Researcher: I want to understand what improves a nanobody against an Rrf2 family transcriptional regulator from a Phycisphaerae bacterium. The chain may be only one domain of the protein. Residues are numbered sequentially along each chain as shown, not by an antibody scheme.
Target: MEIIRRHSDYGIRALAYLATSGKAMAPCGEIARACGISKGFAYKILQRLASAGLVTSRSGRVGGFRLCKSLDAITLYDVVSLMQGPVEVSKCVVDPRACKRGQVCGLSPKWRKLQDNIVGFLKSTSLQSLLSPPKSVAGRTSRSNRKKTSRQGKRR
Starting nanobody: QVQLVESGGGLVQPGGSLRLSCAASGFTFPPHYVNWYRQVPGQGLEWVTSISSDGSTSYADSVKGRFTVSRDNPKSTVSLQMNSLKPEDTGVYYCMAVSFGEGLSTHWGQGTQVTVSS

The two are predicted to dock like this:
């Protein structure tokens, strides 16, 4: 079972496409072709993104979709929760009655911690970070560069 | 090994020209959109131009009419012709390839320095 489902994956890709295509407005068919999916499936994704205010749509001959927000302002969690609802690692965490040991088991607190860590990662990860250069590409942002900066900051 | 490598940077006087190249290896280039960004000293990364997989282009207002992007899919390269260069064009230029069909695939080059100075 995949934690990140198909609708979430293509929701993220559609937003990434709109952010990088250089066009103010992109038709659904163009987005579908770029993502390698059917026009019908792309339309369902884009309408759900629009309902959440992540894109705007315009009908008509020159219509299409465009971003409402910078990718810096959209997290992985925003798209994942919109497309598939809450992230669930175990039924025992989200529904205590689903646990075959009744109310409490020794694994449930550990699965809850794992779920919280996954959700925390998704909430802290902007879509812009998927497109930003690695720190080493932007010059002085490698791990060794960070160590160097830290040592300089300690000279008092 | 998957790589993008920029080349063609250098020192040029105001009003001069440079031609940057971005060469891809280790991955299929034709489905990718290719973007050029620049890192201006003291500022963040600035988008410069894009060329789509089908060859459609777009440009930032600051470079329209002066810069031309083109692609050569058989050679897995993208070129950026920069004319009428200004001191404000100084920076590290990065190419970035992104595709959306077989996953969100992104690749960044190491950058090439462009310096426009008297």
């Amino acid at each position: 079972m995949e934690i990140i489902r198909r609708h979430s994956d293509y929701g993220i890709r559609a937003l990434a496409y709109l952010a990088t295509s250089g066009k103010a407005m992109a038709p659904c068919g163009e987005i579908a072709r770029a993502c390698g999916i059917s026009k019908g499936f792309a339309y369902k994704i884009l309408q759900r993104l629009a309902s959440a205010g992540l894109v705007t749509s315009r009908s008509g001959r020159v219509g299409g979709f465009r971003l409402c927000k910078s990718l810096d302002a959209i997290t992985l969690y925003d798209v994942v929760s919109l497309m598939q609802g809450p992230v669930e690692v175990s039924k025992c965490v989200v529904d205590p009655r689903a646990c075959k040991r009744g109310q409490v088991c020794g694994l449930s607190p550990k699965w809850r911690k794992l779920q919280d860590n996954i959700v925390g990662f998704l909430k802290s990860t902007s879509l812009q970070s998927l497109l930003s250069p690695p720190k080493s590409v932007a010059g002085r942002t490698s791990r060794s560069n960070r160590k160097k900066t830290s040592r300089q900051g300690k000279r008092r | 090994q998957v790589q993008l490598v920029e080349s063609g940077g250098g020192l040029v006087q105001p009003g001069g020209s440079l031609r940057l190249s971005c060469a891809a290896s280790g991955f299929t280039f034709p489905p990718h959109y290719v973007n050029w960004y620049r890192q201006v000293p003291g500022q963040g990364l600035e988008w410069v131009t894009s060329i789509s997989s089908d060859g459609s282009t777009s440009y930032a207002d600051s470079v329209k009419g002066r810069f031309t992007v083109s692609r050569d899919n058989p050679k897995s390269t993208v070129s950026l012709q920069m004319n009428s260069l200004k001191p404000e064009d100084t920076g590290v230029y990065y190419c970035m390839a992104v595709s959306f069909g077989e996953g969100l695939s992104t690749h960044w080059g190491q950058g090439t320095q462009v310096t426009v100075s008297s």
How does the starting design sit?

Modeller: Everything here, poses and rankings alike, is computed; nobody has measured binding. In the model, CDR3 lies over target helices and the loops beside them. F100 is the centrepiece: its ring packs on the target's A16, Y17, A34 and C35, and its backbone hydrogen-bonds to R13. Next to it, G101 makes backbone hydrogen bonds with target R13 and A34, while L104 packs on A16 and L130. At the edges, the binder's Y33 meets target Y17, S58 rests on G22, Y94 touches V137, and L45 and W108 cover the loop around P133.

Researcher: Take S58G with G101M. S58 in CDR2 rests on target G22, and G101 in CDR3 bonds through its backbone to R13 and A34. Can you please tell me, is this variant better, worse, or the same as the current lead for binding the target?

Modeller: About the same, by prediction, so the current lead stays. M101 keeps the backbone bond to target R13 and packs on G36, but the bond with A34 is gone. G58 has little left to offer G22, the pose shifts, and W108 no longer packs on L131. The new contact at M101 may offset those losses, though the two substitutions can't be separated.

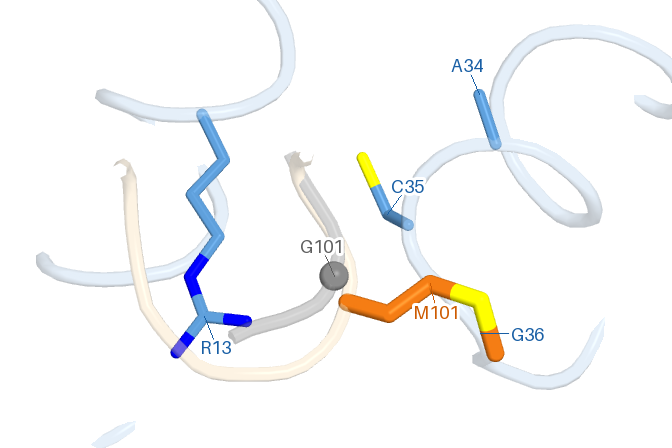
G101M in close-up, with the old side chain gray, the new one orange, and target residues R13, A34, C35 and G36 blue. In every panel, a dashed line is a polar contact in that particular model; the text goes by what most predictions agree on, which may be fewer bonds.

Researcher: Next is L104W. L104, in CDR3, packs on target A16 and L130. Is L104W deleterious to binding of the target?

Modeller: Yes, strongly deleterious in the prediction, and the lead is unchanged. The model can't place this variant reliably, so there are no new contacts to read. Tryptophan is also hydrophobic but much larger than leucine, so my inference is that the space by A16 and L130 is too small for it.

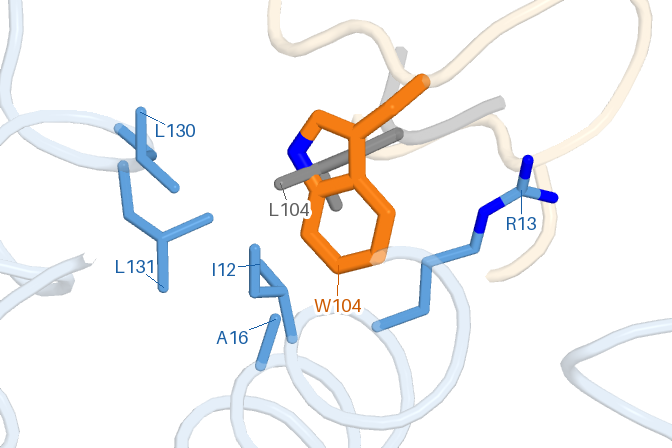
L104W laid onto the earlier design's pose, near target residues I12, R13, A16, L130 and L131.

Researcher: Now G101R alone, at the glycine that bonds to target R13 and A34 through its backbone. Would the binder bind better or worse after G101R?

Modeller: Better, the model expects, and G101R becomes the current lead. R101 keeps the backbone bond to target R13 and loses the one with A34. In exchange, its side chain hydrogen-bonds to the backbone of R33 and packs on G36. Elsewhere, Y33 now also packs on A34, while S58 leaves G22. The likely gain is a long, polar side chain where glycine had none.

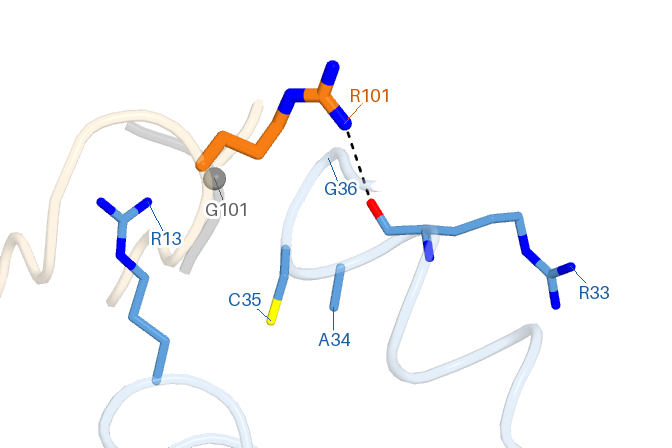
G101R beside target residues R13, R33, A34, C35 and G36.

Researcher: The next variant combines N35Y, S58W and R101T. In the current lead, N35 is only near target T20, the S58 side chain bonds to the backbone of S21, and R101 has the contacts you just described. My supervisor asked me to check this, so I would be grateful for your help: is this version a better binder than the current lead?

Modeller: No, they're predicted to be on par, and the lead stays. Y35 hydrogen-bonds to target T20 and packs on it, and W58 packs on K23. T101 keeps only a contact with C35, giving up the bonds to R13 and R33. The pose shifts too, and S50 loses its bond to the T20 backbone. New aromatic contacts may be paying for the lost polar ones, but the combination hides each substitution's share.

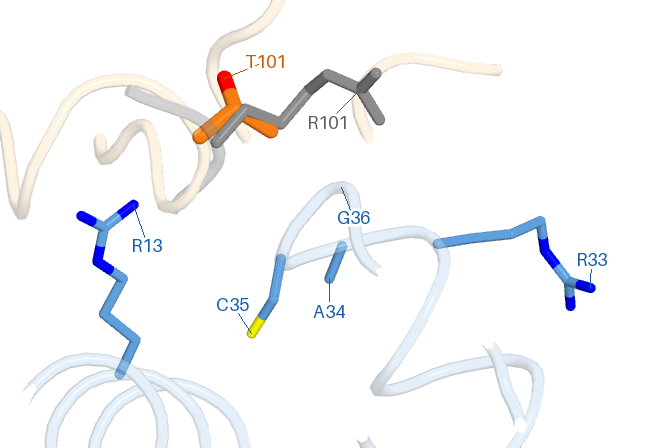
R101T beside target residues R13, R33, A34, C35 and G36.

Researcher: G103 in CDR3 lies close to target R13 without a firm contact. Before I put G103H on the order sheet, tell me: does it hurt binding to the target?

Modeller: Yes, predicted binding suffers, and the lead stands. H103 does no more with R13 than the glycine did. Oddly, its neighbours gain: E102 forms a backbone hydrogen bond to R13, and T106 packs on L131. The contacts therefore don't explain the loss. One possibility is that this spot needs glycine's small size or flexibility.

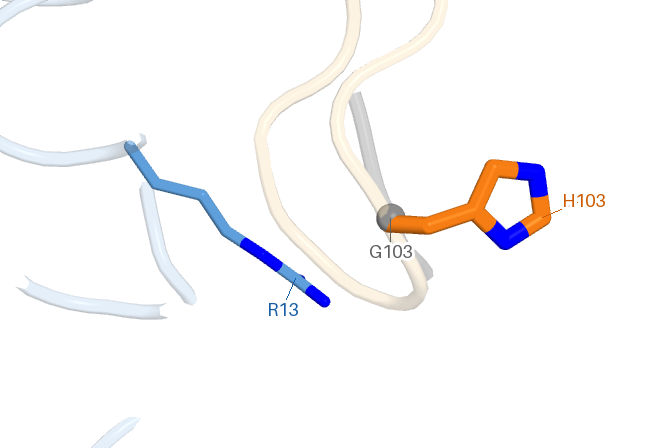
G103H beside target residue R13.

Researcher: Then the same glycine with a greasy side chain instead. Sorry for my English, but I want to ask: after the G103V mutation, is the binding to the target going down?

Modeller: Yes, it goes down in the prediction, and the lead is kept. V103 makes no real contact with target R13 either. E102 and T106 gain the same contacts as before, but this time L104 comes away from A16 and L131. Histidine and valine differ in polarity yet both lose, which fits the idea that any side chain is a burden here.

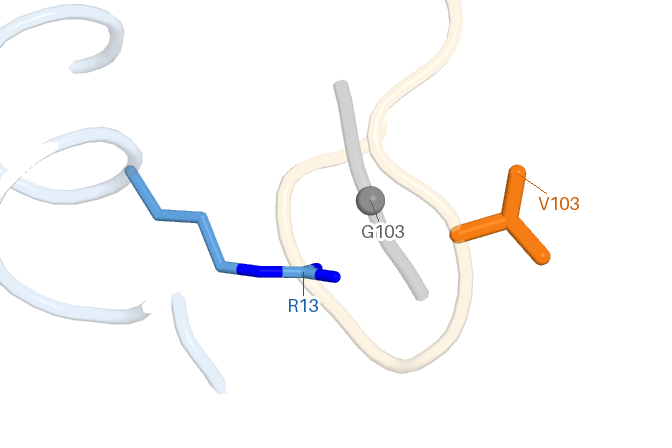
G103V beside target residue R13.

Researcher: E102Q and L104R come together. E102 sits near target R13 without a firm contact, and L104 packs on A16, L130 and L131. Can you tell me whether this variant is better, worse, or the same as the current lead?

Modeller: Much worse, according to the model, so the lead doesn't change. No trustworthy pose comes out, and the new contacts are unknown. Putting a charged arginine among A16, L130 and L131 is a plausible cause. E102Q also removes a negative charge near R13, so the blame can't be fixed on one substitution.

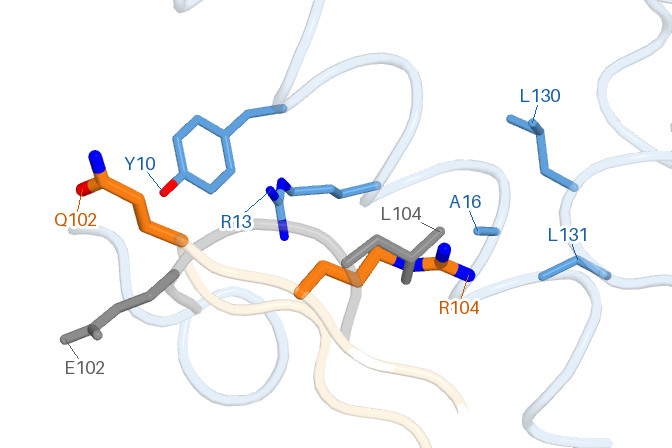
E102Q and L104R near target residues Y10, R13, A16, L130 and L131.

Researcher: P30S, S58V and F100Y are next. P30 has no steady target contact, S58 bonds to the S21 backbone, and F100 packs on A16, Y17, A34 and C35 while its backbone bonds to R13. Is this combination deleterious to binding of the target?

Modeller: No, it is predicted to be advantageous, and it becomes the current lead. Y100 keeps every contact F100 had and adds a hydrogen bond to target T20. V58 swaps the S21 bond for packing on K23, and S30 still touches nothing. Further along, T106 bonds to the L130 backbone and packs on L131, and W108 bonds to the S132 backbone. The added polar contacts may help, but nothing here shows which substitution matters.

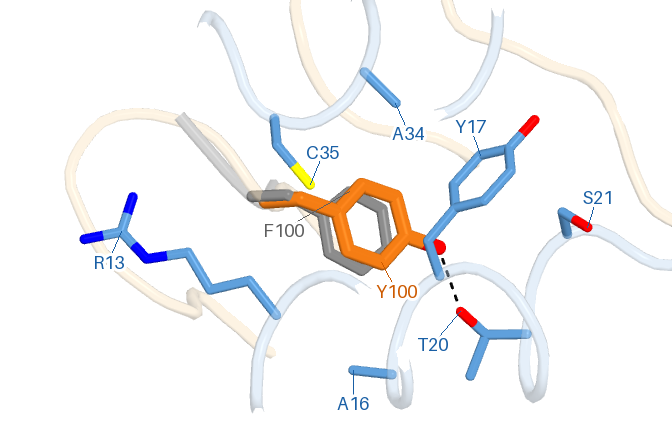
F100Y among target residues R13, A16, Y17, T20, S21, A34 and C35.

Researcher: What about S50Q, Y100T and G103Y? S50 is loosely placed near target T20, S21 and G22, Y100 has the contacts you just gave, and G103 is still only close to R13. Would the binder bind better or worse after these three?

Modeller: Far worse, apparently, as the model sees it; the lead holds. It finds no dependable pose, so there are no contacts to compare. Threonine has no aromatic ring to cover A16, Y17, A34 and C35, and G103 has already tolerated two other side chains poorly. Either could contribute, and S50Q can't be excluded.

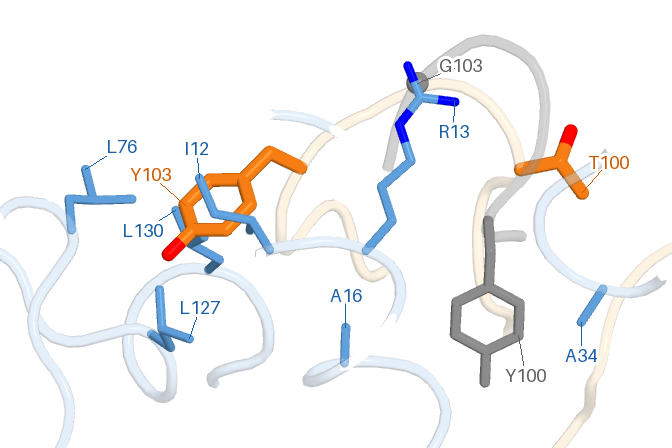
Y100T and G103Y laid onto the earlier design's pose, near target residues I12, R13, A16, A34, L76, L127 and L130.

Researcher: Now V98I with T106V, both in CDR3. V98 is just short of packing on target T20, while T106 bonds to the L130 backbone and packs on L131. My supervisor wants this one checked too: is it a better binder than the current lead?

Modeller: Yes, it's the better binder by prediction, and it takes over as the current lead. I98 now packs on target T20. V106 stays against L131 but gives up the L130 bond, and W108 loses its bond to the S132 backbone. A plausible reading is that greasier side chains suit this patch well enough to outweigh two polar contacts, with the credit shared between the pair.

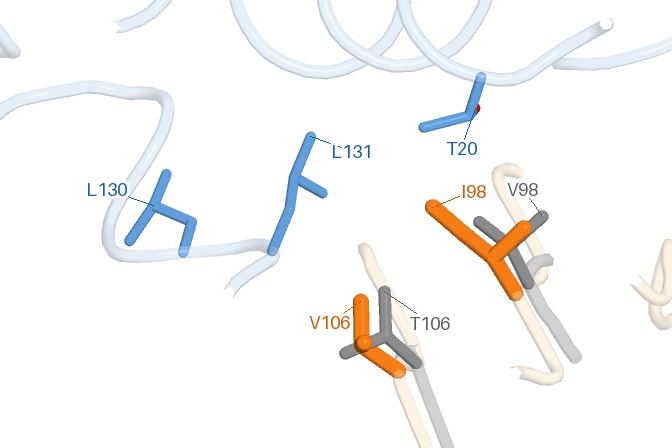
V98I and T106V near target residues T20, L130 and L131.

Researcher: Y33V with I98Q, then. Y33 in CDR1 packs on target Y17, and I98 packs on T20. Before this goes on the order sheet, does it hurt binding to the target?

Modeller: Yes, predicted binding suffers badly, and the lead remains. The model has no settled pose to offer. Valine lacks the ring that Y33 lays on Y17, and glutamine puts a polar group where isoleucine was greasy. Either loss could matter, and the pair doesn't say which.

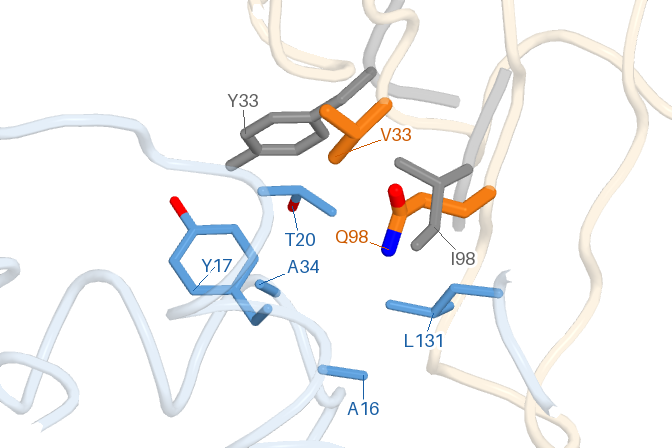
Y33V and I98Q near target residues A16, Y17, T20, A34 and L131.

Researcher: Y100F and V106Y together. Y100 packs on A16, Y17, A34 and C35, with hydrogen bonds to T20 and, through its backbone, R13. V106 packs on L131. After this change, is the binding to the target going down?

Modeller: Yes, it is expected to go down, so the lead stays. F100 loses only the T20 bond. Y106 actually gains, with a hydrogen bond to the L130 backbone and packing on both L130 and L131, but the whole pose shifts. The contact list doesn't account for the drop; tyrosine's bulk at 106 is one candidate, the missing T20 bond another.

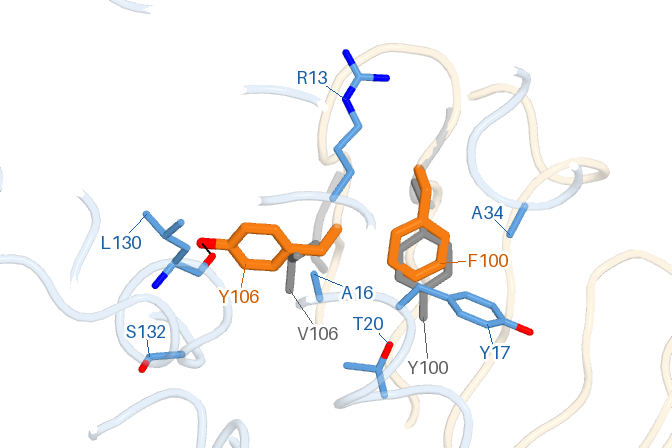
Y100F and V106Y near target residues R13, A16, Y17, T20, A34, L130 and S132.

Researcher: F29L, S30G and Y100F: the first two positions are in CDR1 without steady target contact, and Y100 is as before. Is this variant better, worse, or the same as the current lead?

Modeller: The same, or close to it, in the prediction, and the lead is kept. L29 and G30 still touch nothing. F100 again drops the T20 bond but holds its packing and its backbone bond to R13, while Y33 adds packing on A34. That extra contact may compensate for the lost bond, or the bond may count for little.

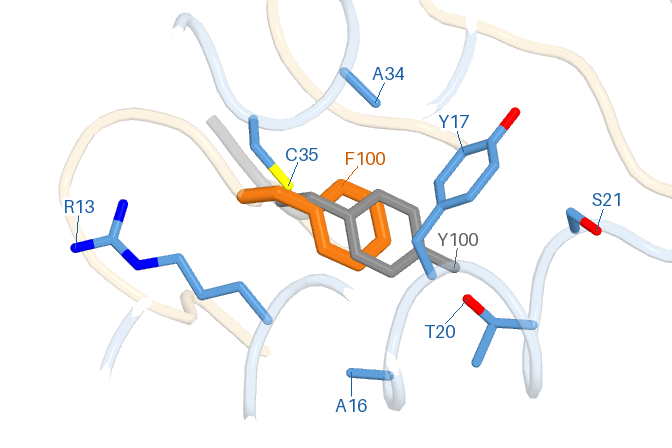
Y100F among target residues R13, A16, Y17, T20, S21, A34 and C35.

Researcher: S30R and I98V next. S30 makes no steady contact, and I98 packs on target T20. Is this pair deleterious to binding?

Modeller: No, it is predicted to be neutral, and the lead doesn't move. R30 finds no steady partner, and V98 slips back to a marginal contact with T20. Valine is smaller but still greasy, which probably explains why so little is lost.

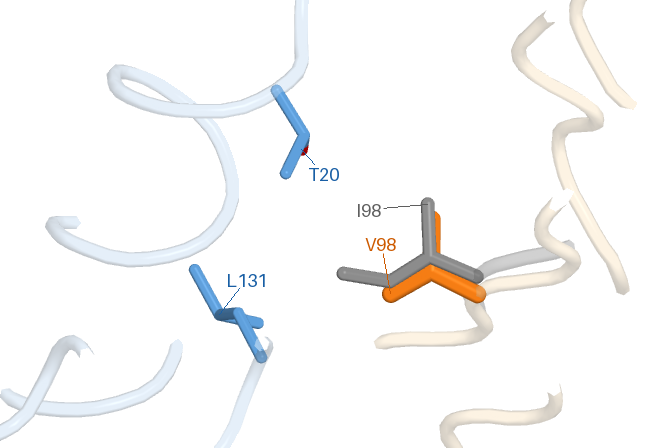
I98V near target residues T20 and L131.

Researcher: And Y100F by itself, removing only the hydroxyl that bonds to T20. Would the binder bind better or worse?

Modeller: Neither; the model expects it to be similar, and the lead stands. F100 keeps the packing on A16, Y17, A34 and C35 and the backbone bond to R13. The T20 bond therefore seems to add little, and the ring is probably what counts. It also makes V106Y the likelier culprit in the earlier pairing with Y100F.

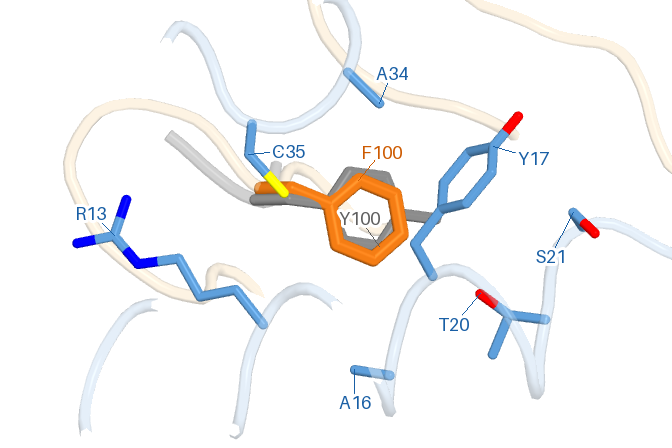
Y100F alone, among target residues R13, A16, Y17, T20, S21, A34 and C35.

Researcher: So which design finishes on top?

Modeller: The one that took the lead with V98I and T106V. It carries P30S, S58V, V98I, F100Y, G101R and T106V, and is predicted to be far better than the start.
Final nanobody: QVQLVESGGGLVQPGGSLRLSCAASGFTFSPHYVNWYRQVPGQGLEWVTSISSDGSTVYADSVKGRFTVSRDNPKSTVSLQMNSLKPEDTGVYYCMAISYREGLSVHWGQGTQVTVSS

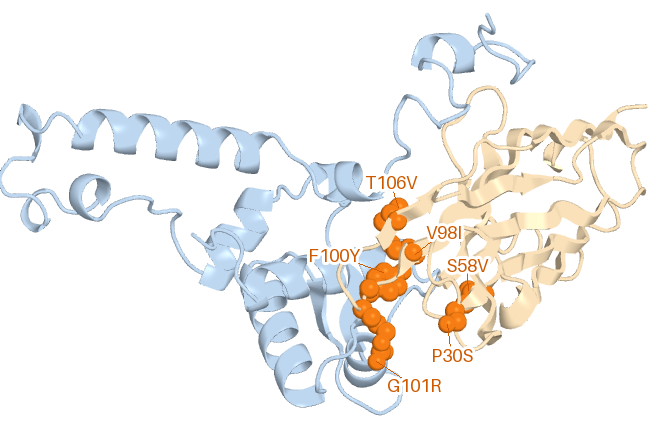
The whole final complex, with the target pale blue, the binder pale orange, and the side chains that differ from the start shown as orange spheres.

Researcher: What does this target want from a binder, then?

Modeller: The predictions favor an aromatic ring at binder position 100, against target A16, Y17, A34 and C35. Tyrosine and phenylalanine rank level there, while threonine appears only in a variant that collapses. Position 104 favors leucine beside A16 and L130: tryptophan alone fails badly, and arginine fails in company with E102Q. Position 103 favors glycine, since histidine and valine each cost binding on their own.

At 101, arginine beats glycine, reaching the R33 backbone and G36. It may not be essential, because threonine ranks level when N35Y and S58W come with it. At 98 and 106, modest greasy side chains look suitable near T20 and L131. Isoleucine and valine seem interchangeable at 98, while glutamine there and tyrosine at 106 appear only in losing pairs. Keeping Y33 against Y17 is prudent, though its loss was never tested alone.

Position 58 is tolerant, and valine there is part of a winning trio without proven credit. Position 30 touches nothing and seems to matter little. Above all, avoid bulk or charge at 104 and any side chain at 103, and don't count contacts alone: several variants gain some and still rank lower.